# Side-chain preferences at an antibody interface with biphenyl 2,3-dioxygenase

The target is biphenyl 2,3-dioxygenase from Planctomycetota: MSDFLAAAKVADVPEGGKLCLEVDDRFVVIVHLDGQYYCVDDVCTHDGGPLGDGELDEGCLVCPRHGAKFDVRTGEAAEMPATEPTARHEVKVEGDEILVKLADD

The starting antibody Fv, with heavy (HC) and light (LC) chains each numbered sequentially, is: VH: QVQLVQSGAEVKKPGASVKVSCKASGYTFTRNFIHWVRQAPGQGLEWMGEIEPGDGFTNYNEKFKSRVTMTRDTSTSTVYMELSSLRSEDTAVYYCARLNEEFLIDLWGQGTTVTVSS VL: DIQMTQSPSSLSASVGDRVTITCRASQGITSGLAWYQQKPGKAPKLLIYSASRLQTGVPSRFSGSGSGTDFTFTISSLQPEDIATYYCQQRGYLPDTFGQGTKLEIK

Predicted structure:
């Protein structure tokens, strides 16, 4: 359950880019920011809005529904109306592959 | 056992208001958004807005924002949708629906028919 | 507002047929797409969420796929009880919007 899974190719997530995908039955967003890759759940904790549809603003995903912000590095809610974090997953790169280790629920 | 039960049918004149109730049972009322969706005769579904019962947060479709008010009474586990300045095109079935803990709309009330006629 | 356009508006098919309904969003969405079934006189029922996920208790003949602006709902082998109107819904951008519906009849 807590192993790294192949998720995406490095080429699919250029710097400043993001990719919404499913990893082991879980919808997530991979973000390439400042040379690093991050992965959080594709869900706003306020009302379940799809974070992957939102803009990336200074390291935060902005939920398109009510404008809640989530820091992609930690999953923490950075701006109201959300107050609870979205899950953050571990990421590593091996060669040209991005691997994700899903956090426990 | 988990259900949403709405108030009965209403007949109204143009210019009046209607207030539809939606009583929740079988789950923790304050933790789940309630959405309101209407359906005019022979037409599709139209989202009107949502209310978070725990704190009373509301968000309305701009189309209805000037005429709609959503409220709740936590002591009776009931939400209300009030639509004012009724017009004939407001004739519809009005549904309440629950957004569950997985953020899915999985439970609907039985619908309340509102007829607006002169 | 994101406009959701369903095709076809209605169709007739025979029991056992494969039925496909499409839904096109006026701008890209990723995972907020759901499909509902509504039988005459009843409230809508959730069938598919997140474009491709089957809701608990929904028969496996129902499926969904798609991303971006183009989404597809499929009934692999039509049954008599599938007579209904089907709606797609997006919840990515406010206001939440539904397609205009597809009325499905049995020949």
């Amino acid at each position: 359950m807590s192993d790294f899974l192949a998720a995406a190719k490095v080429a699919d997530v250029p710097e400043g880019g993001k990719l919404c995908l499913e990893v082991d039955d879980r919808f997530v967003v991979i973000v390439h920011l400042d040379g690093q890759y991050y992965c959080v759940d594709d869900v706003c904790t306020h009302d379940g809005g799809p974070l992957g549809d939102g803009e990336l603003d200074e390291g935060c995903l902005v939920c398109p529904r009510h404008g809640a912000k989530f820091d992609v590095r930690t999953g923490e809610a950075a701006e109201m109306p959300a107050t609870e974090p979205t899950a953050r997953h571990e990421v590593k790169v091996e060669g040209d592959e991005i691997l994700v280790k899903l956090a426990d629920d | 056992q988990v259900q949403l039960v709405q108030s009965g049918a209403e007949v109204k004149k143009p210019g009046a208001s209607v207030k539809v109730s939606c009583k929740a049972s079988g789950y923790t009322f304050t933790r789940n958004f309630i959405h309101w969706v209407r359906q005019a005769p022979g037409q599709g579904l139209e989202w009107m807005g949502e209310i978070e019962p725990g704190d009373g947060f509301t968000n309305y479709n701009e189309k209805f924002k000037s005429r709609v008010t959503m409220t709740r009474d936590t002591s009776t586990s009931t939400v209300y949708m009030e639509l004012s300045s009724l017009r004939s095109e407001d004739t519809a079935v009005y549904y309440c629906a629950r957004l569950n803990e997985e953020f899915l709309i999985d439970l609907w009330g039985q619908g309340t028919t509102v007829t607006v006629s002169s | 507002d994101i406009q959701m356009t369903q095709s076809p508006s209605s169709l007739s098919a025979s029991v056992g047929d494969r039925v496909t309904i499409t839904c096109r969003a006026s701008q890209g969405i990723t995972s907020g797409l759901a499909w509902y079934q509504q039988k005459p006189g009843k409230a809508p029922k959730l069938l598919i969420y997140s474009a491709s996920r089957l809701q608990t208790g929904v028969p496996s003949r129902f499926s969904g796929s798609g991303s971006g602006t183009d989404f597809t709902f499929t009934i692999s082998s039509l049954q008599p009880e599938d007579i209904a109107t089907y709606y797609c819904q997006q919840r990515g951008y406010l206001p939440d919007t539904f397609g205009q519906g597809t009325k499905l009849e049995i020949k």

All complexes described here are computed models, and the binding outcomes drawn from them are predictions rather than measurements.

## The heavy-chain loops and the surface around target Asp47

The first variant, HC Glu101Asp, leaves predicted binding essentially unchanged from the starting design, which serves as the reference until a variant improves on it. The edit shortens an acidic side chain in CDR-H3, and neither form touches the target consistently. Glu101 is retained.

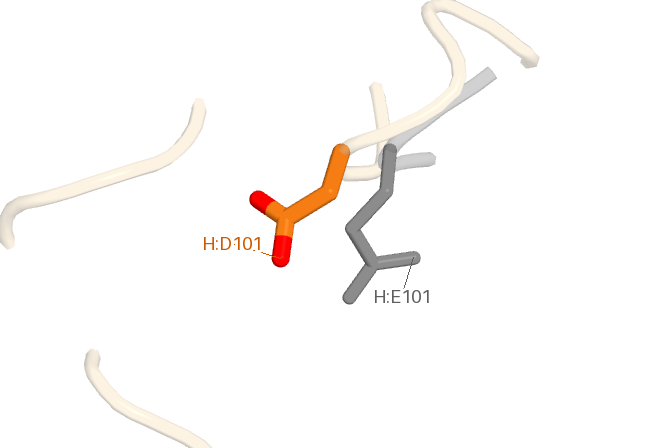
HC Glu101Asp, with the old side chain gray and the new one orange; target residues, blue elsewhere, are too distant to appear. Each close-up shows one of several predicted models, with close polar atoms joined by dashes; only those that persist from model to model count as bonds in the text.

HC Phe103Tyr also makes no appreciable difference to predicted binding and is not kept. In CDR-H3, phenylalanine lies against target Val43, Thr45, Asp47 and Gly48. Tyrosine covers the same patch except for Thr45, and its hydroxyl finds no steady hydrogen-bond partner.

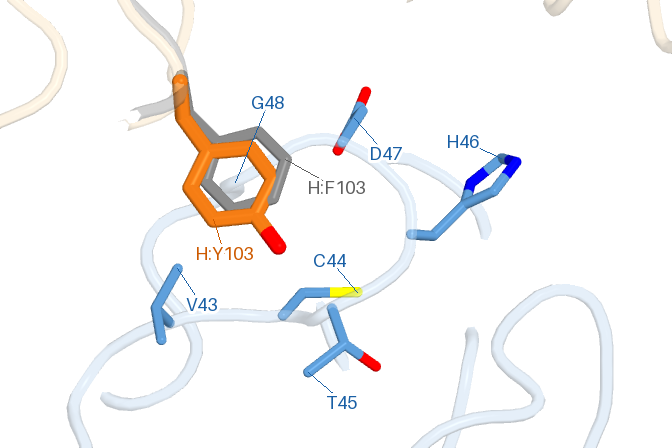
HC Phe103Tyr beside target residues Val43 to Gly48.

With HC Phe33His/LC Ser50Thr, predicted binding is improved, and this variant becomes the reference. Both positions keep their partners: target His46 and Asp47 for His33 in CDR-H1, and target Phe27 for Thr50 in CDR-L2. The differences arise around them. HC Glu52 replaces HC Phe57 against target His46, while LC Arg91 gains a salt bridge to target Asp47 and settles against target Arg65, which loses its salt bridge to HC Glu50. This rearrangement may underlie the gain, but neither edit can be credited alone.

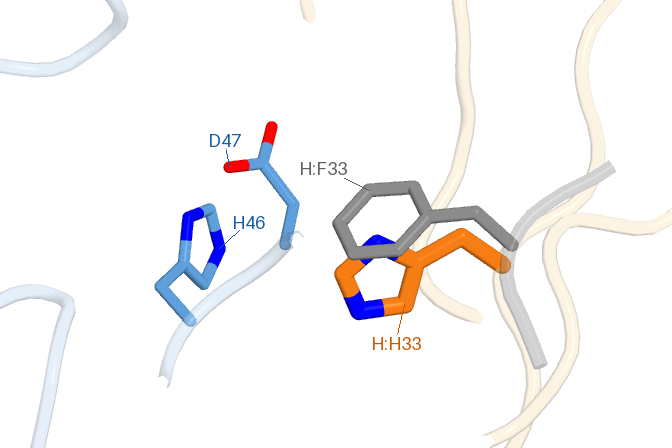
HC Phe33His with target His46 and Asp47.

## CDR-L1, CDR-L3 and their heavy-chain neighbors

HC Ile105Gln/LC Ser31Phe greatly reduces predicted binding. In the reference, Ile105 of CDR-H3 has no persistent target contact, and Ser31 of CDR-L1 only grazes target Asp42. The variant cannot be placed reliably on the target, so contacts do not reveal whether the new amide or the new ring is responsible.

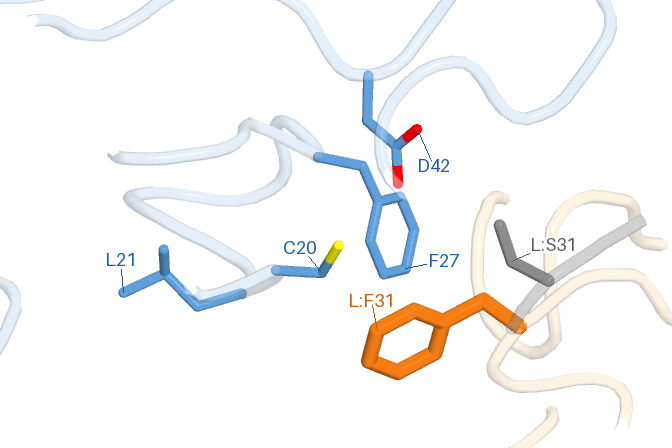
LC Ser31Phe near target Cys20, Leu21, Phe27 and Asp42.

Predicted binding is reduced by LC Gly92Leu. The CDR-L3 glycine sits at the edge of contact with target Pro50, Pro64 and Arg65, and the leucine variant yields no dependable model of the complex. In this setting, the loop may lack room for a branched side chain or need glycine's backbone freedom.

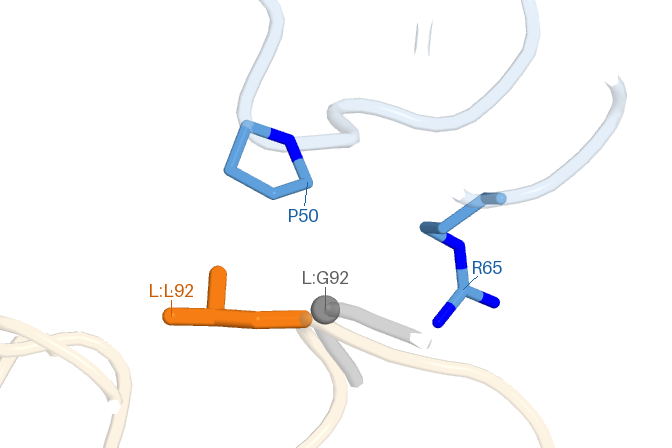
LC Gly92Leu beside target Pro50 and Arg65.

HC Leu99Val likewise reduces predicted binding. Leucine at this CDR-H3 position reaches target Asp47, whereas the shorter valine makes no lasting contact. LC Arg91 also loses its salt bridge and hydrogen bond to Asp47 and its packing against target Arg65, suggesting that leucine helps support the neighboring contacts.

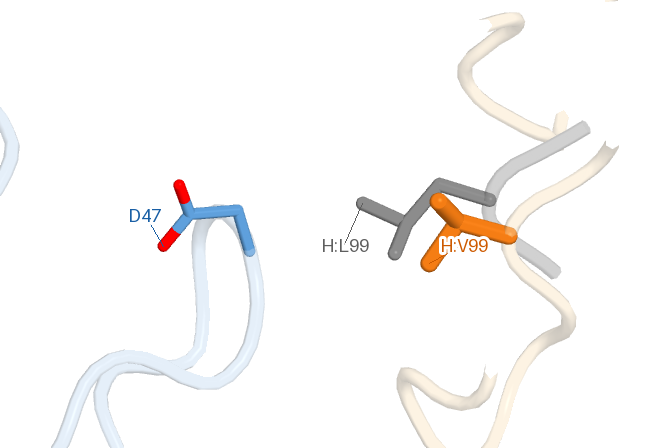
HC Leu99Val with target Asp47.

Combining LC Ser31Phe/Arg91Tyr/Gly92Leu sharply reduces predicted binding, and the reference stands. The original Arg91 in CDR-L3 pairs with target Asp47, hydrogen-bonds to its backbone, and uses its own backbone to bond to target Arg65. The variant removes that positive charge while enlarging two small residues with only marginal contacts. Its placement is too uncertain to show which change is poorly accommodated.

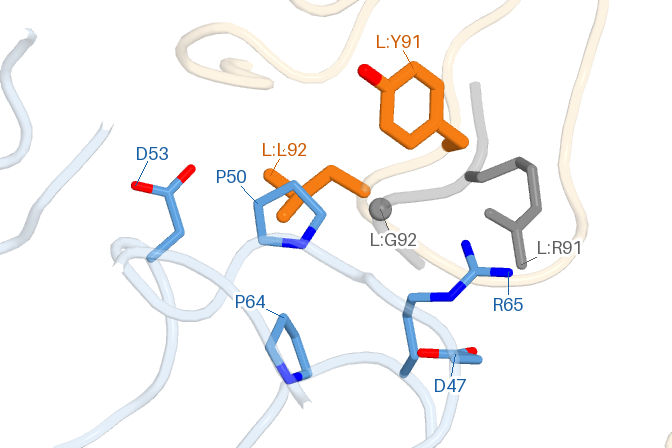
LC Arg91Tyr/Gly92Leu among target Asp47, Pro50, Asp53, Pro64 and Arg65.

On its own, LC Ser31Phe improves predicted binding and is carried forward. Where serine merely brushes target Asp42, phenylalanine rests against target Phe27, plausibly burying nonpolar surface between the rings. The earlier HC Ile105Gln/LC Ser31Phe variant differs from this one only by Gln105, which implicates that edit in its loss, perhaps through an effect on CDR-H3 shape.

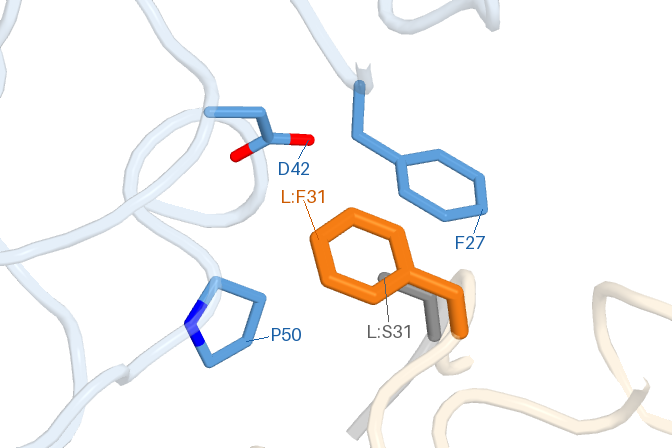
LC Ser31Phe with target Phe27, Asp42 and Pro50.

HC Phe103Asp/LC Thr30Val brings a large reduction in predicted binding, with no trustworthy bound arrangement. Aspartate replaces the ring covering target Val43, Thr45, Asp47 and Gly48, and would put negative charge near Asp47. In CDR-L1, Thr30 touches target Cys20 and hydrogen-bonds to target Asp53; valine has a similar shape but no hydroxyl. Either change could contribute.

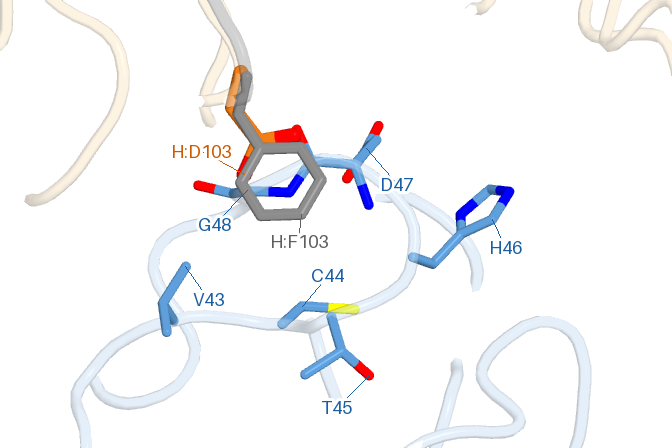
HC Phe103Asp, with the variant overlaid on the earlier design's pose, beside target Val43 to Gly48.

## CDR-L3 and the surface around target Arg65

For LC Asp96Asn, predicted binding is strongly reduced. Asp96 in CDR-L3 forms a salt bridge with target Arg65, and the asparagine variant has no well-defined position on the target. Because the amide is nearly the same size as the carboxylate, loss of charge is the likeliest explanation.

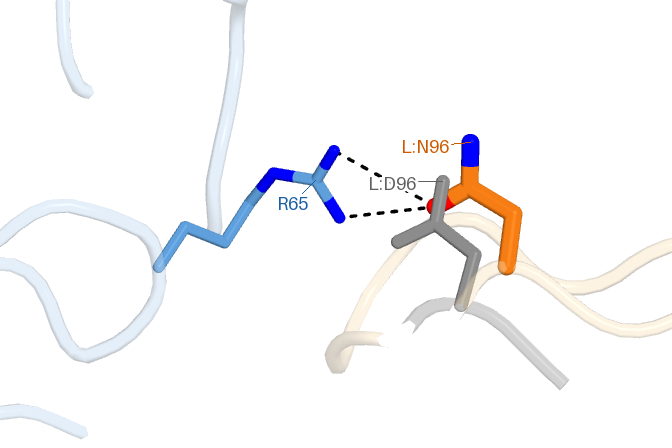
LC Asp96Asn with target Arg65.

The variant HC His35Asn/LC Leu94Phe also shows much reduced predicted binding. Asn35 gives up histidine's faint contact with target Arg65, while Phe94 in CDR-L3 lies against target Arg65 and His66 as leucine does. Nearby, HC Glu52 no longer rests on target His46, and LC Arg91 loses its salt bridge to target Asp47 and its packing against Arg65. The disturbance appears to spread beyond the edited sites, although the edits' separate roles are unresolved.

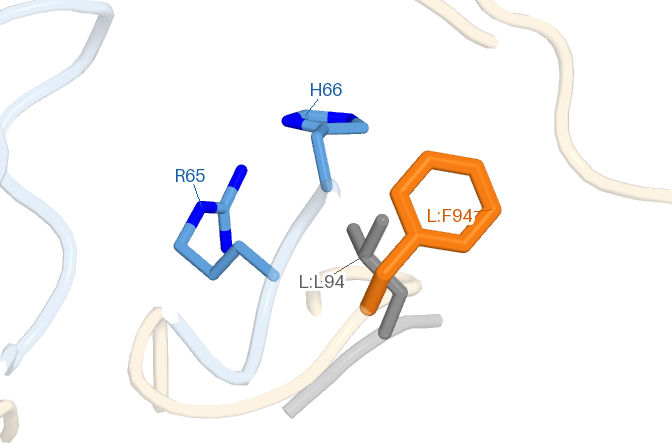
LC Leu94Phe beside target Arg65 and His66.

LC Arg91Tyr improves predicted binding and enters the reference. Tyrosine surrenders arginine's salt bridge and hydrogen bond to target Asp47, but preserves the backbone hydrogen bond to target Arg65 and lies against target Pro50. It also removes a positive charge from beside Arg65. Aromatic rings pair well with proline, and this contact, together with relief of repulsion, probably outweighs the lost bonds. The new reference differs from the earlier LC Ser31Phe/Arg91Tyr/Gly92Leu variant only in keeping Gly92, which points to leucine as the liability there.

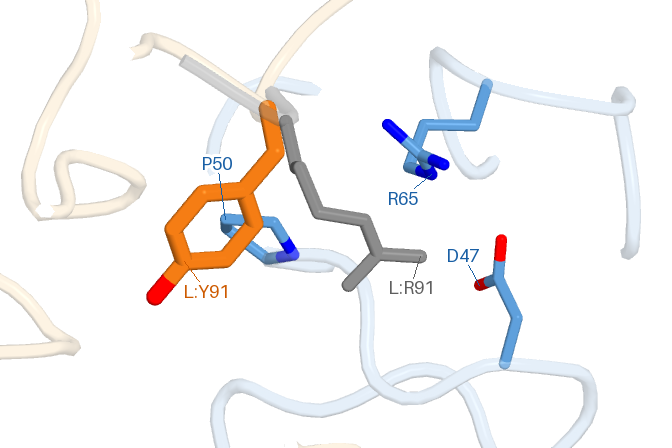
LC Arg91Tyr with target Asp47, Pro50 and Arg65.

With LC Thr30Asn/Gly92Leu, predicted binding is greatly reduced. The reference's Thr30 sits against target Cys20 and Asp53, bonding to the latter through both side chain and backbone. Asparagine might disturb that geometry, but the complex is too uncertain to tell, and Leu92 is already unfavorable in this background without it.

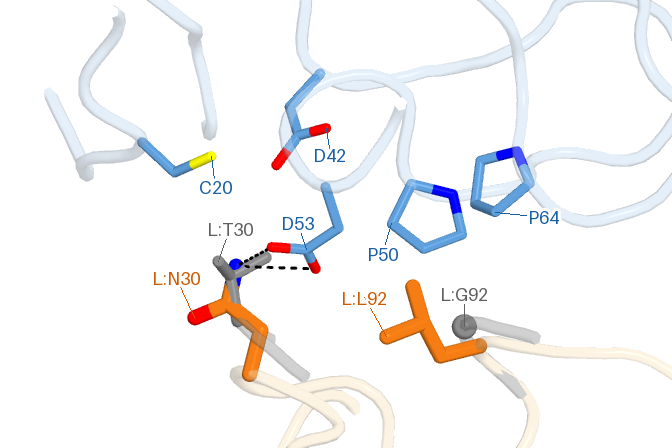
LC Thr30Asn/Gly92Leu near target Cys20, Asp42, Pro50, Asp53 and Pro64.

## CDR-H3 and the light-chain loops around target Pro50 and Phe27

HC Glu102His/HC Phe103Gly/LC Gly92Leu improves predicted binding, and all three edits are adopted. His102 lightly touches target Gly48, Gly49 and Pro50, where glutamate has no stable contact. Gly103 gives up the ring's packing and only skims target Asp47 to Gly49. Leu92 now fits against target Pro50 and Pro64, with its backbone hydrogen-bonded to target Arg65. Elsewhere, HC Glu50 is no longer close to the like-charged target Asp47, HC Leu99 loses its contact with that residue, and LC Thr30 loses a hydrogen bond to target Asp53.

Only the two HC edits distinguish this sequence from the unfavorable LC Ser31Phe/Arg91Tyr/Gly92Leu variant, so together they make Leu92 acceptable. One interpretation is that a less bulky, less acidic CDR-H3 lets the target settle in a way that accommodates leucine.

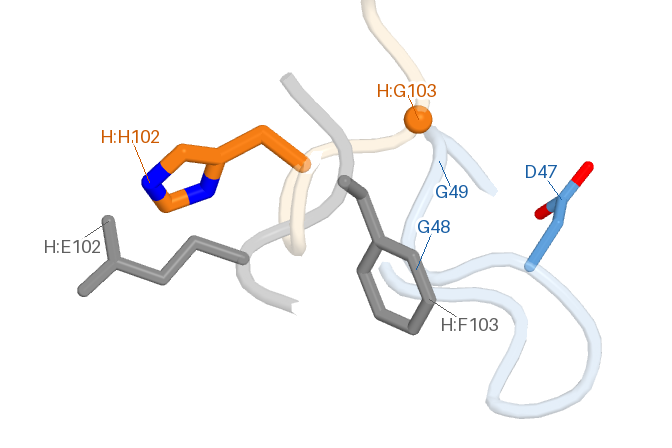
HC Glu102His/Phe103Gly, with the old binder overlaid on the new pose, beside target Asp47, Gly48 and Gly49.

Predicted binding is sharply reduced by LC Phe31Trp/Leu92Asp. Phe31 by now contacts target Cys20, Leu21 and Phe27. Tryptophan keeps Phe27 but otherwise turns to target Asp42, Gly49 and Pro50, hydrogen-bonding to Asp42. Asp92 retains Pro50, loses target Pro64 and the bond to Arg65, and brings its charge near target Asp53. Although neighboring LC residues gain contacts, HC Phe57 leaves target His66. Repulsion and lost nonpolar packing may outweigh the new bonds, but neither edit is tested alone.

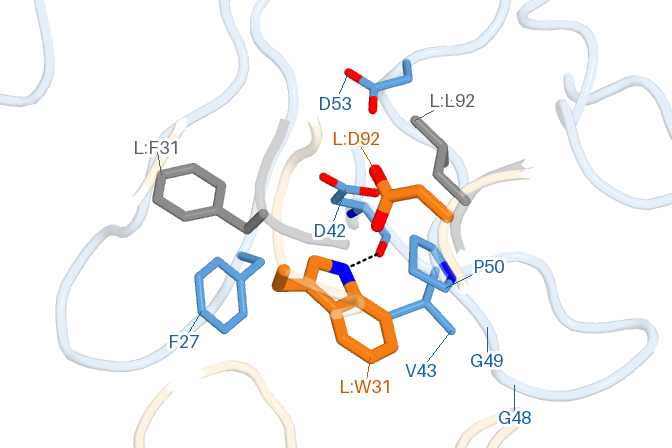
LC Phe31Trp/Leu92Asp among target residues including Phe27, Asp42, Pro50 and Asp53.

LC Arg53Leu leaves predicted binding about the same, so arginine stays. This CDR-L2 residue forms a salt bridge with target Glu22, hydrogen-bonds to the backbone of target Asp25, and lies against Asp25 and Phe27. Leucine keeps only the Phe27 contact. The polar interactions seem to contribute little overall, perhaps because they barely repay the cost of shedding water.

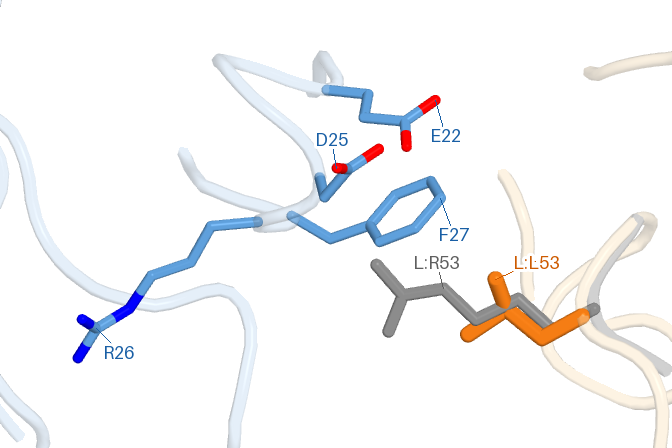
LC Arg53Leu with target Glu22, Asp25, Arg26 and Phe27.

HC Glu101Leu/His102Tyr greatly reduces predicted binding and is not retained. Both CDR-H3 positions make only glancing contacts around target Gly48, before and after editing. Farther away, HC Glu50 again approaches target Asp47, HC Phe57 loses target His66, and LC Leu92 meets target Asp53 while its backbone bond to target Arg65 passes to LC Tyr91. The local contacts do not explain the loss, which may reflect this wider shift.

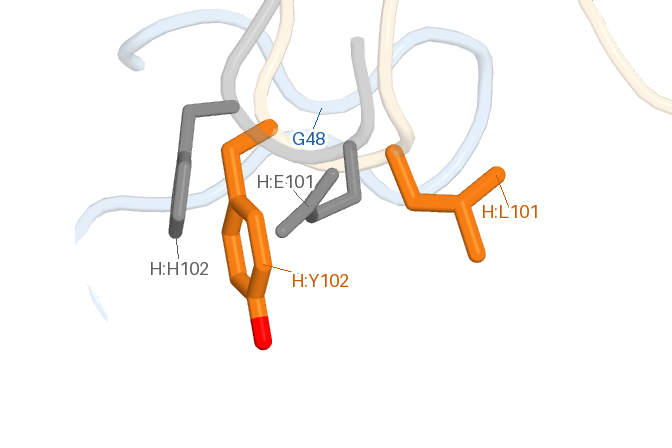
HC Glu101Leu/His102Tyr beside target Gly48.

## The interface as a whole

The best design carries HC Phe33His/Glu102His/Phe103Gly and LC Ser31Phe/Ser50Thr/Arg91Tyr/Gly92Leu. Its interface is modeled with confidence, and its predicted binding is greatly improved over the start.

Its sequence is: VH: QVQLVQSGAEVKKPGASVKVSCKASGYTFTRNHIHWVRQAPGQGLEWMGEIEPGDGFTNYNEKFKSRVTMTRDTSTSTVYMELSSLRSEDTAVYYCARLNEHGLIDLWGQGTTVTVSS VL: DIQMTQSPSSLSASVGDRVTITCRASQGITFGLAWYQQKPGKAPKLLIYTASRLQTGVPSRFSGSGSGTDFTFTISSLQPEDIATYYCQQYLYLPDTFGQGTKLEIK

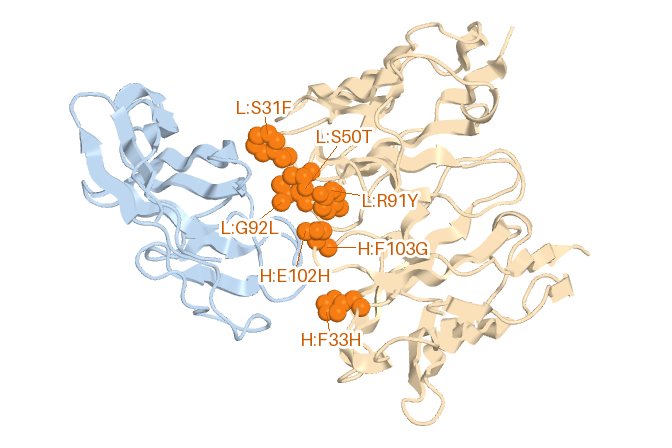
The whole final complex, with the target pale blue, the binder pale orange and side chains that differ from the start as orange spheres.

The predictions favor aromatic and nonpolar packing on two target patches. On the strands, LC Phe31 covers Cys20, Leu21 and Phe27, flanked by LC Thr30, Thr50 and position 53, where arginine and leucine serve about equally. On the loops, LC Tyr91, Leu92, Tyr93 and Leu94 cover Pro50 and Pro64 to His66. Leu92 is favored only alongside HC His102 and Gly103; with the original CDR-H3, glycine is preferred at LC 92.

The heavy chain supplies a more polar complement: His33 lies against target His46 and Asp47, Glu52 and Glu50 hydrogen-bond to target His46 and His66 respectively, and Phe57 rests on His66. The models also favor keeping an acid at LC 96, leucine at HC 99 and isoleucine at HC 105, although none is a steady contact in the best design.

Changes to avoid, with the caveat that each appears only in combination, include new acids near target Asp47 or Asp53, replacement of LC Thr30, larger rings at LC 31 or 94, and leucine with tyrosine at HC 101 and 102. Overall, predicted binding appears to depend more on well-fitted packing and compatible charges than on accumulating polar bonds.